# A minibinder against the helical face of RPAC2

A phenylalanine midway along a long helix offers a broad aromatic surface at the centre of this site on the target, Drosophila melanogaster RPAC2, a subunit shared by RNA polymerases I and III. All structures and outcomes here come from computation, with nothing measured experimentally.

Target sequence: MGALAELAGDEKNGEGSRTFVFTNEGHTLGNALKTIIARYPEVDFCGYTIPHPTEQKLHFRIQSRRDRAIDILKRGLEDLEGLCDHTIVTFEKEMAEFNAMKVEN

Starting binder, 65 residues in three helices: SREEAARELAAIVRQNYPGLPFLNDPDFFRLLLDGVRAYAGAPESERREVRRALRADLVRFLARQ

The predicted pose of the binder on its target:
Amino acid sequence: MGALAELAGDEKNGEGSRTFVFTNEGHTLGNALKTIIARYPEVDFCGYTIPHPTEQKLHFRIQSRRDRAIDILKRGLEDLEGLCDHTIVTFEKEMAEFNAMKVEN
Amino acid sequence: SREEAARELAAIVRQNYPGLPFLNDPDFFRLLLDGVRAYAGAPESERREVRRALRADLVRFLARQ
């Protein structure tokens, strides 16, 4: 959910530094995504703001000297979703095995 | 046991994401253990909801790191 755009005028700063705008997102996505992306070695800065809380827009900033900010963002979103998906799939697999042993006893 | 299941879950996730040291935090283990206990106590019709709650807890855990 939520549209993604780049902040106007940001292209002057090179591809390694961008601010992205997520619509209908807030502190939960901002903090979770920052937690993932800030750990990447190619990232020099990662942070977010909610400039106008009534507009429900998240401004997410990435700065890197090595890589394109959009590629870092895409990786971050994929890694966040992947961690959650892997954990849930693993949880369901282990619970199915747990229940099968319980029934057989 | 439920604790053993949670420990195995934590180990598998940590092995798949070795670059995320916050997964070694006891709060991550506690989150998984709470999920195991909720799942073990839930009728089959409620297990989808337990999964959704666990996913929400994971996102909140990440947001606190």
């Amino acid at each position: 959910m939520g549209a993604l755009a780049e902040l106007a005028g940001d292209e002057k700063n090179g591809e390694g530094s961008r601010t992205f705008v997520f619509t209908n997102e807030g502190h939960t996505l901002g903090n979770a995504l920052k937690t993932i992306i800030a750990r990447y070695p190619e990232v020099d800065f990662c942070g977010y703001t909610i400039p106008h809380p009534t507009e429900q827009k998240l401004h997410f900033r990435i700065q890197s000297r090595r890589d394109r900010a959009i590629d870092i963002l895409k990786r971050g979103l994929e890694d966040l979703e992947g961690l959650c998906d892997h954990t849930i799939v693993t949880f369901e697999k282990e619970m199915a095995e747990f229940n099968a042993m319980k029934v057989e006893n | 046991s439920r604790e053993e299941a949670a420990r195995e879950l934590a180990a598998i996730v940590r092995q798949n994401y070795p670059g995320l040291p916050f997964l070694n935090d006891p709060d991550f283990f506690r989150l998984l253990l709470d999920g195991v206990r909720a799942y073990a106590g839930a009728p089959e019709s409620e297990r989808r909801e337990v999964r959704r709650a666990l996913r929400a807890d994971l996102v909140r855990f990440l947001a606190r790191q």

Each variant is made from the incumbent, the best design so far, and compared with it. Changes are always in the binder.

## The binder's loop and third helix

Variant 1 combines p.Pro21Arg and p.Arg51Leu. The loop proline rests on target Arg39, while the helix 3 arginine touches target Ile88 and forms a salt bridge with Glu92. The variant ranks far lower and is dropped. The model cannot place it reliably. Repulsion from target Arg39 and loss of the salt bridge are both plausible causes.

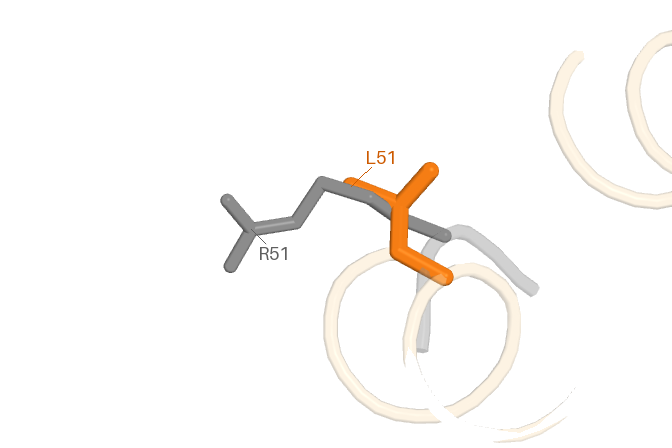
The p.Arg51Leu site, old binder overlaid on the new pose, with the old side chain gray and the new orange; target residues, otherwise blue, are too distant to draw. Here and below, any dashes link polar atoms that lie close in one sampled model; a bond that most other predictions lack is treated as absent in the text.

Variant 2 carries p.Phe22Val, at a loop residue lying against target Thr35 and Arg39, and p.Ala56Arg, at a helix 3 position without a steady partner. By the model it is more likely to bind, and it becomes the incumbent. Val22 only grazes Thr35, and Arg56 finds no lasting contact. Binder Leu20 gains target Ile36 and binder Leu58 gains Leu83, although helix 1 loses packing on target Glu94. The smaller side chain may let the loop settle differently, but neither change is tested alone.

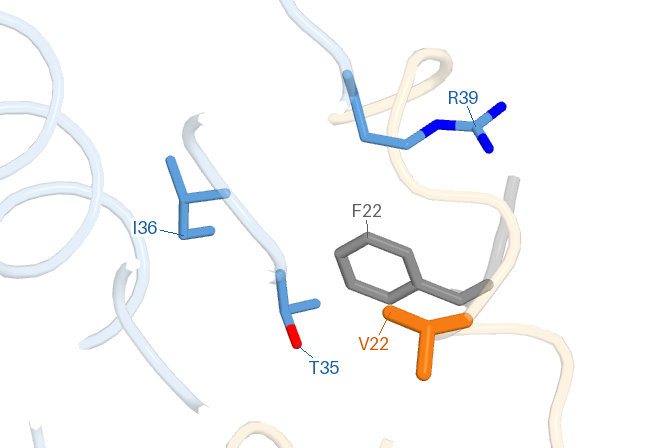
The p.Phe22Val change with target Thr35, Ile36 and Arg39.

In variant 3, p.Tyr39Leu replaces a helix 2 ring covering target Phe91 and Met95, and p.Ala63Arg replaces a helix 3 methyl beside target Thr28 and Ala32. It ranks much lower, leaving the incumbent in place. No dependable pose emerges; lost aromatic packing or crowding by the arginine could be responsible.

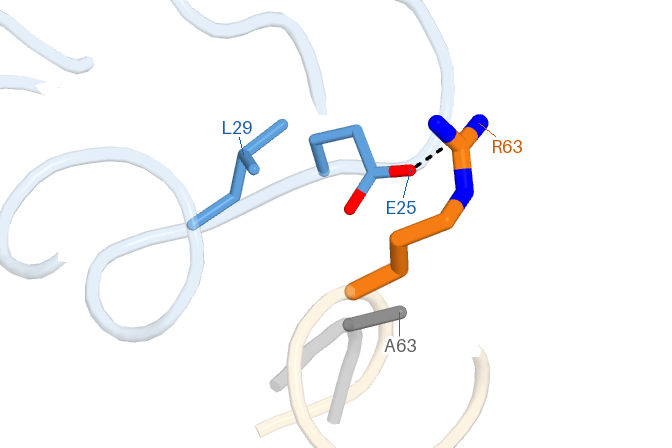
The p.Ala63Arg change with target Glu25 and Leu29, old binder overlaid on the new pose.

Variant 4 pairs p.Pro21Tyr, at the contact with target Arg39, and p.Leu58Thr, where helix 3 meets target Leu83, Cys84 and Thr87. The model finds it far less likely to bind, and it is discarded. Its placement is uncertain. Threonine may underfill a nonpolar patch, and removing proline may loosen the loop.

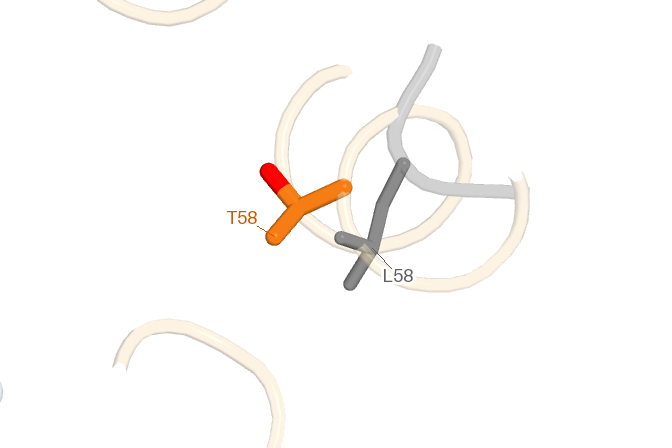
The p.Leu58Thr site, old binder overlaid on the new pose, with no target residue within drawing distance.

Variant 5 makes one change, p.Arg47Thr, where helix 3 brushes target Asn99. It ranks lower, so arginine stays. Thr47 has no steady partner, although helix 1 picks up contacts with target His86 and Glu94. The reach of the longer side chain probably matters.

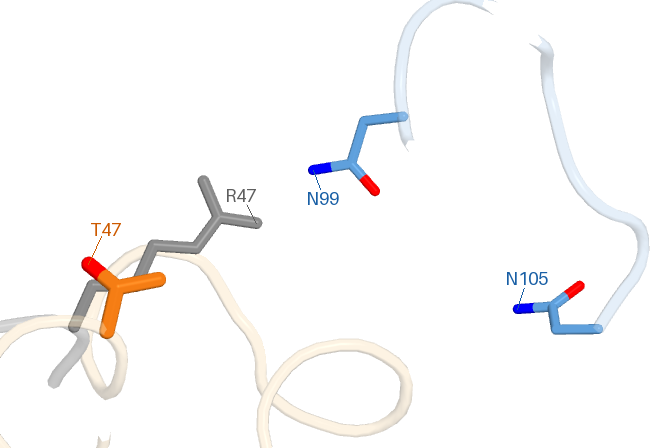
The p.Arg47Thr change with target Asn99 and Asn105.

Variant 6 introduces p.Tyr17His and p.Leu54Phe. The loop tyrosine lies against target Leu83 and His86 and hydrogen-bonds to the backbone of Gly82 and Leu83; the helix 3 leucine touches target Ile88 and Phe91. The pair ranks lower and is not kept. His17 retains only Leu83, Phe54 trades Phe91 for target Thr87, and binder Leu58 loses Leu83. The bulkier ring may disturb the central packing, though its effect is not isolated.

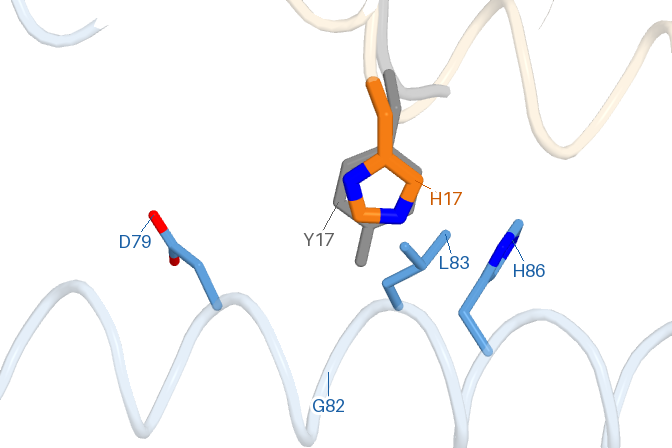
The p.Tyr17His change with target Asp79, Gly82, Leu83 and His86.

## Along the target's long helix and its neighbour

Variant 7 joins p.Leu9Tyr, where helix 1 sits on target Thr90 and Phe91, with p.Val22Thr, at the light contact with target Thr35. Binding is much less likely by the model, and the incumbent stands. Without a reliable pose, an oversized ring and a more polar loop remain competing explanations.

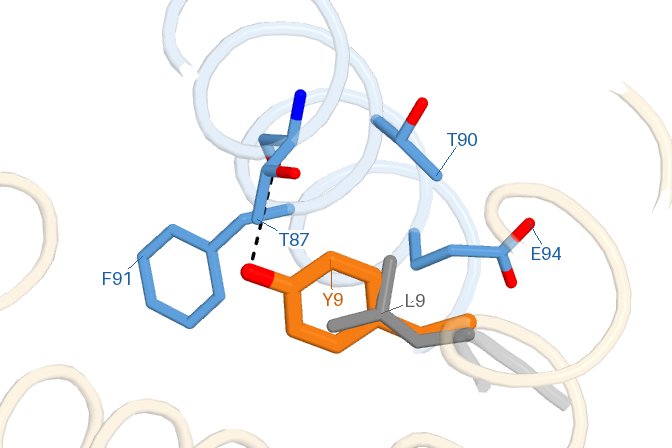
The p.Leu9Tyr change with target Thr87, Thr90, Phe91 and Glu94.

Variant 8 tests p.Ala40Arg, at a helix 2 residue lacking any stable target contact. It ranks far lower and is set aside. The model settles on no trustworthy arrangement, which suggests that a long, charged side chain fits poorly here.

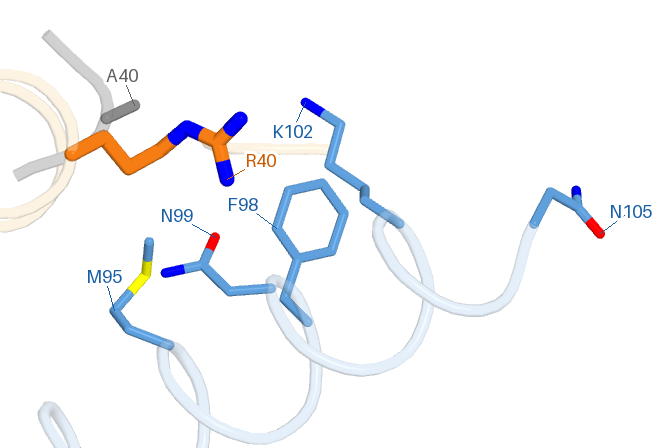
The p.Ala40Arg change with target Met95, Phe98, Asn99, Lys102 and Asn105.

Variant 9 contains p.Val22Leu and p.Leu62Ile. The valine skims target Thr35; the helix 3 leucine contacts target Ala32 and Leu83, and its backbone hydrogen-bonds to Thr35. This design is far less likely to bind, by the model, and neither change survives. Its pose is unresolved. Branching near the backbone may spoil the fit at position 62, or leucine may crowd the loop.

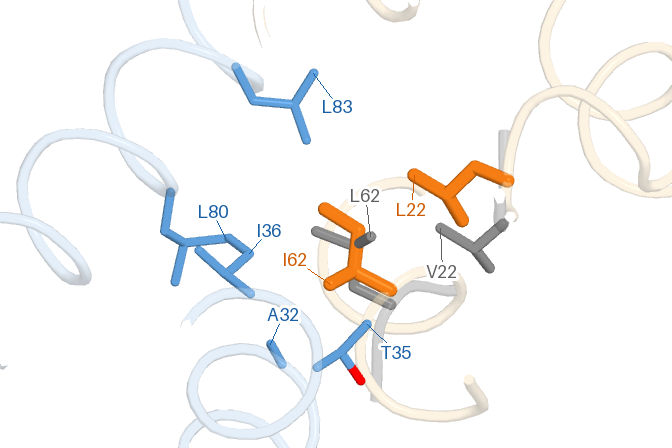
The p.Leu62Ile and p.Val22Leu changes with target Ala32, Thr35, Ile36, Leu80 and Leu83.

Variant 10 alters helix 1 through p.Ala5Tyr and p.Leu9Ile. The alanine hardly reaches target Met95, and the leucine rests on target Thr90 and Phe91. Ranking far higher, it takes over as incumbent. Tyr5 spreads across target Glu94, Met95, Glu97 and Phe98, while Ile9 adds Glu94 to leucine's partners. Binder Tyr39 and Arg47 now hydrogen-bond to target Asn99, and binder Ala40 meets Phe98. The ring plausibly covers unused surface, but the gain belongs to the pair.

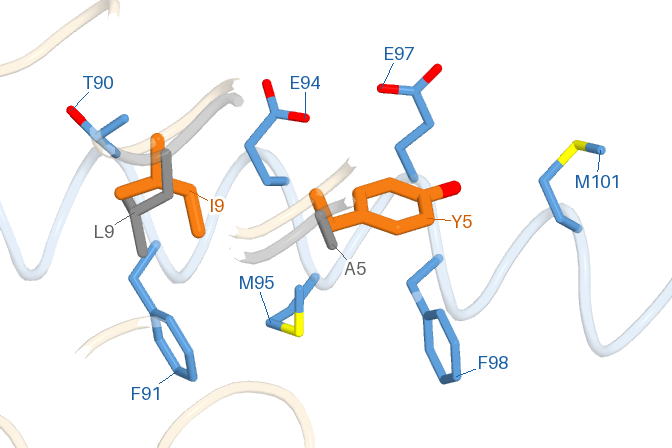
The p.Leu9Ile and p.Ala5Tyr changes with target Thr90, Phe91, Glu94, Met95, Glu97, Phe98 and Met101.

## Aromatic and charged positions around the core

Variant 11 couples p.Tyr17His, at the ring contacting target Gly82, Leu83 and His86, with p.Leu32Val, where helix 2 just reaches target Thr87. The ranking is essentially unchanged, and the incumbent remains. His17 keeps the packing without the backbone hydrogen bonds, and Val32 has no steady contact. Gains and losses elsewhere may cancel.

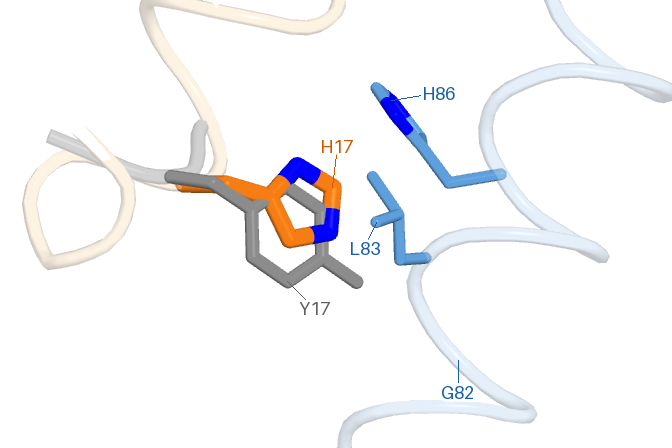
The p.Tyr17His change with target Gly82, Leu83 and His86.

Variant 12 brings p.Tyr39Trp and p.Val59Ile. The tyrosine contacts target Phe91, Met95 and Asn99; the helix 3 valine lightly touches target Thr28, Ala32 and Cys84. It ranks about level and is not adopted. Trp39 preserves the packing and the Asn99 hydrogen bond, and Ile59 settles on Cys84, so the extra bulk appears tolerated but unrewarded.

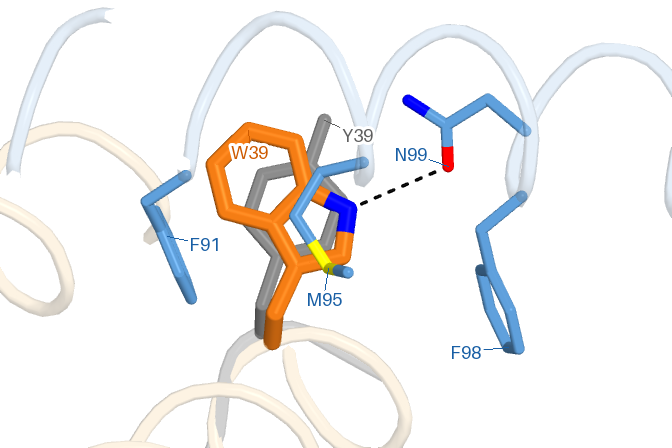
The p.Tyr39Trp change with target Phe91, Met95, Phe98 and Asn99.

Variant 13 modifies helix 3 with p.Arg51Lys, at the salt bridge to target Glu92, and p.Arg60Glu, at a residue with no regular partner. The model rates it more likely to bind, and both changes carry forward. Lys51 keeps the bridge and adds packing on target Phe91, while Glu60 grazes target Thr28. Either the lysine's fit or the altered surface charge could contribute.

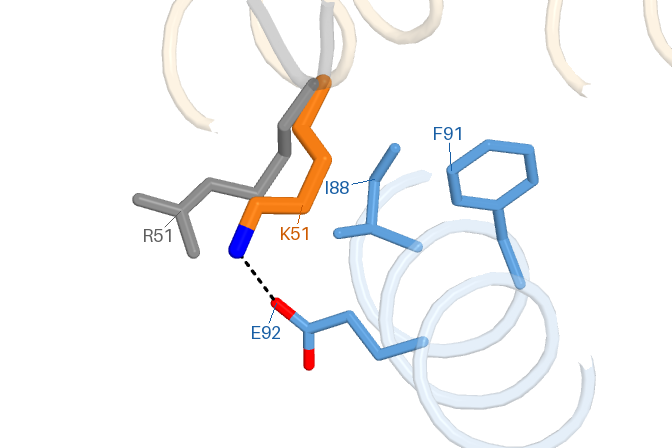
The p.Arg51Lys change with target Ile88, Phe91 and Glu92.

In variant 14, p.Glu8Arg reverses a helix 1 charge lying against the likewise negative target Glu94. The rank hardly moves, so glutamate stays. Arg8 forms salt bridges with target Glu94 and Glu97, but binder Arg47 loses its hydrogen bond and binder Ala63 loses target Asn31 and Ala32. These losses may offset the bridges, which often contribute little when exposed to water.

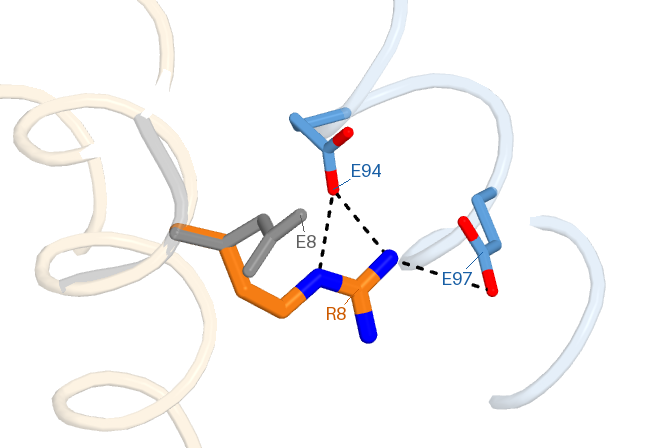
The p.Glu8Arg change with target Glu94 and Glu97.

Variant 15 applies p.Tyr17His alone, replacing the ring that lies on target Leu83 and His86 and bonds to the nearby backbone. It ranks slightly higher and becomes the incumbent. His17 retains the packing but not the hydrogen bonds, and binder Val13 gains target Thr90. Those bonds seem dispensable, which casts suspicion on p.Leu54Phe in variant 6, although the background differs.

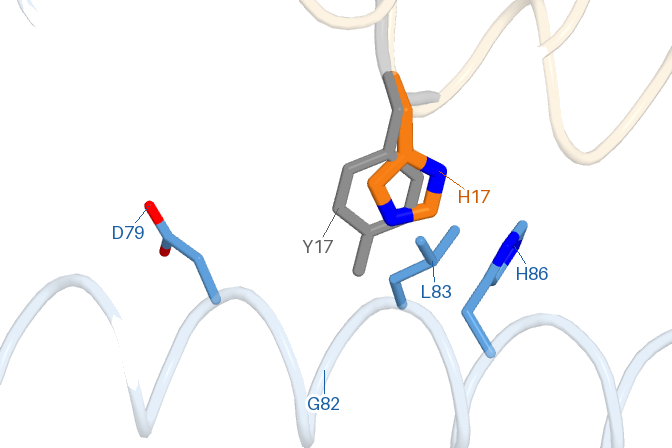
The p.Tyr17His change with target Asp79, Gly82, Leu83 and His86.

Variant 16 combines p.Arg2Glu, where helix 1 faintly contacts target Phe98, and p.Tyr39Trp, at the ring engaging target Phe91, Met95 and Asn99. By the model it is about as likely to bind, and the incumbent holds. Glu2 lies against Phe98, and Trp39 reproduces tyrosine's contacts, again suggesting that either ring serves.

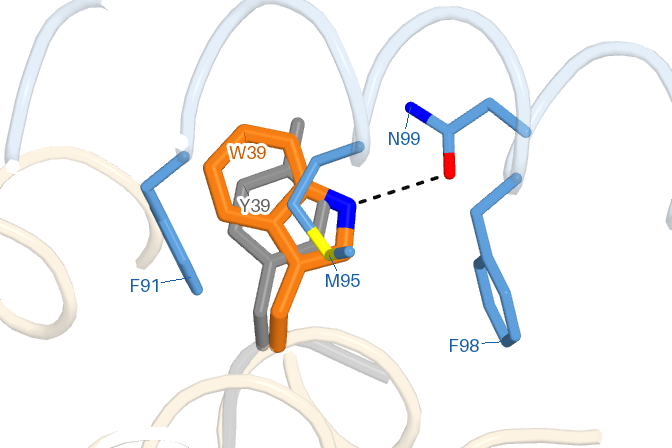
The p.Tyr39Trp change with target Phe91, Met95, Phe98 and Asn99.

## The whole interface

Variant 15 is the best design overall, ranking far higher than the start, with a confidently predicted interface. It carries p.Ala5Tyr, p.Leu9Ile, p.Tyr17His, p.Phe22Val, p.Arg51Lys, p.Ala56Arg and p.Arg60Glu.

Final sequence: SREEYAREIAAIVRQNHPGLPVLNDPDFFRLLLDGVRAYAGAPESERREVKRALRRDLVEFLARQ

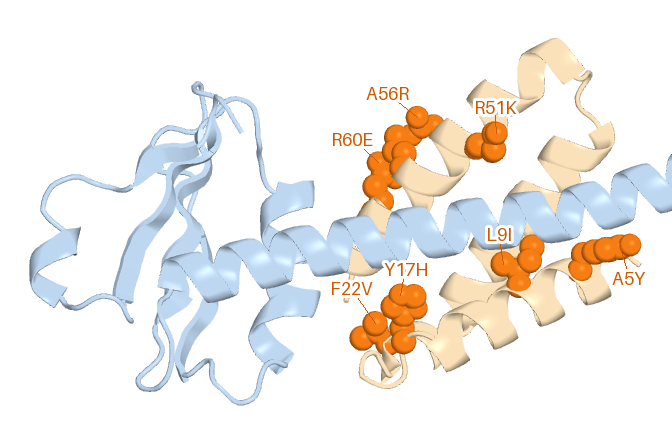
The final complex, target pale blue and binder pale orange, with side chains that differ from the start as orange spheres.

The predictions favor nonpolar coverage of the target helix from Leu83 to Phe98, centred on Phe91. On the binder, this means aliphatic side chains at 9, 54, 58 and 62, tyrosine at 5 alongside isoleucine at 9, and an aromatic ring capable of hydrogen bonding at 39. Around that core, they favor positive residues at binder 51 and 55 facing target Glu92 and Asp85, and a long hydrogen-bond donor at 47 reaching target Asn99. The preferred binder loop has His17, Pro21 and Val22.

The clearest changes to avoid are arginine at binder 40 and threonine at 47, each tested alone. Tyrosine at 9, leucine at 39 or 51, phenylalanine at 54, threonine at 58, isoleucine at 62, arginine at 63 and replacements for Pro21 or Val22 are also suspect, though they are tested only in pairs.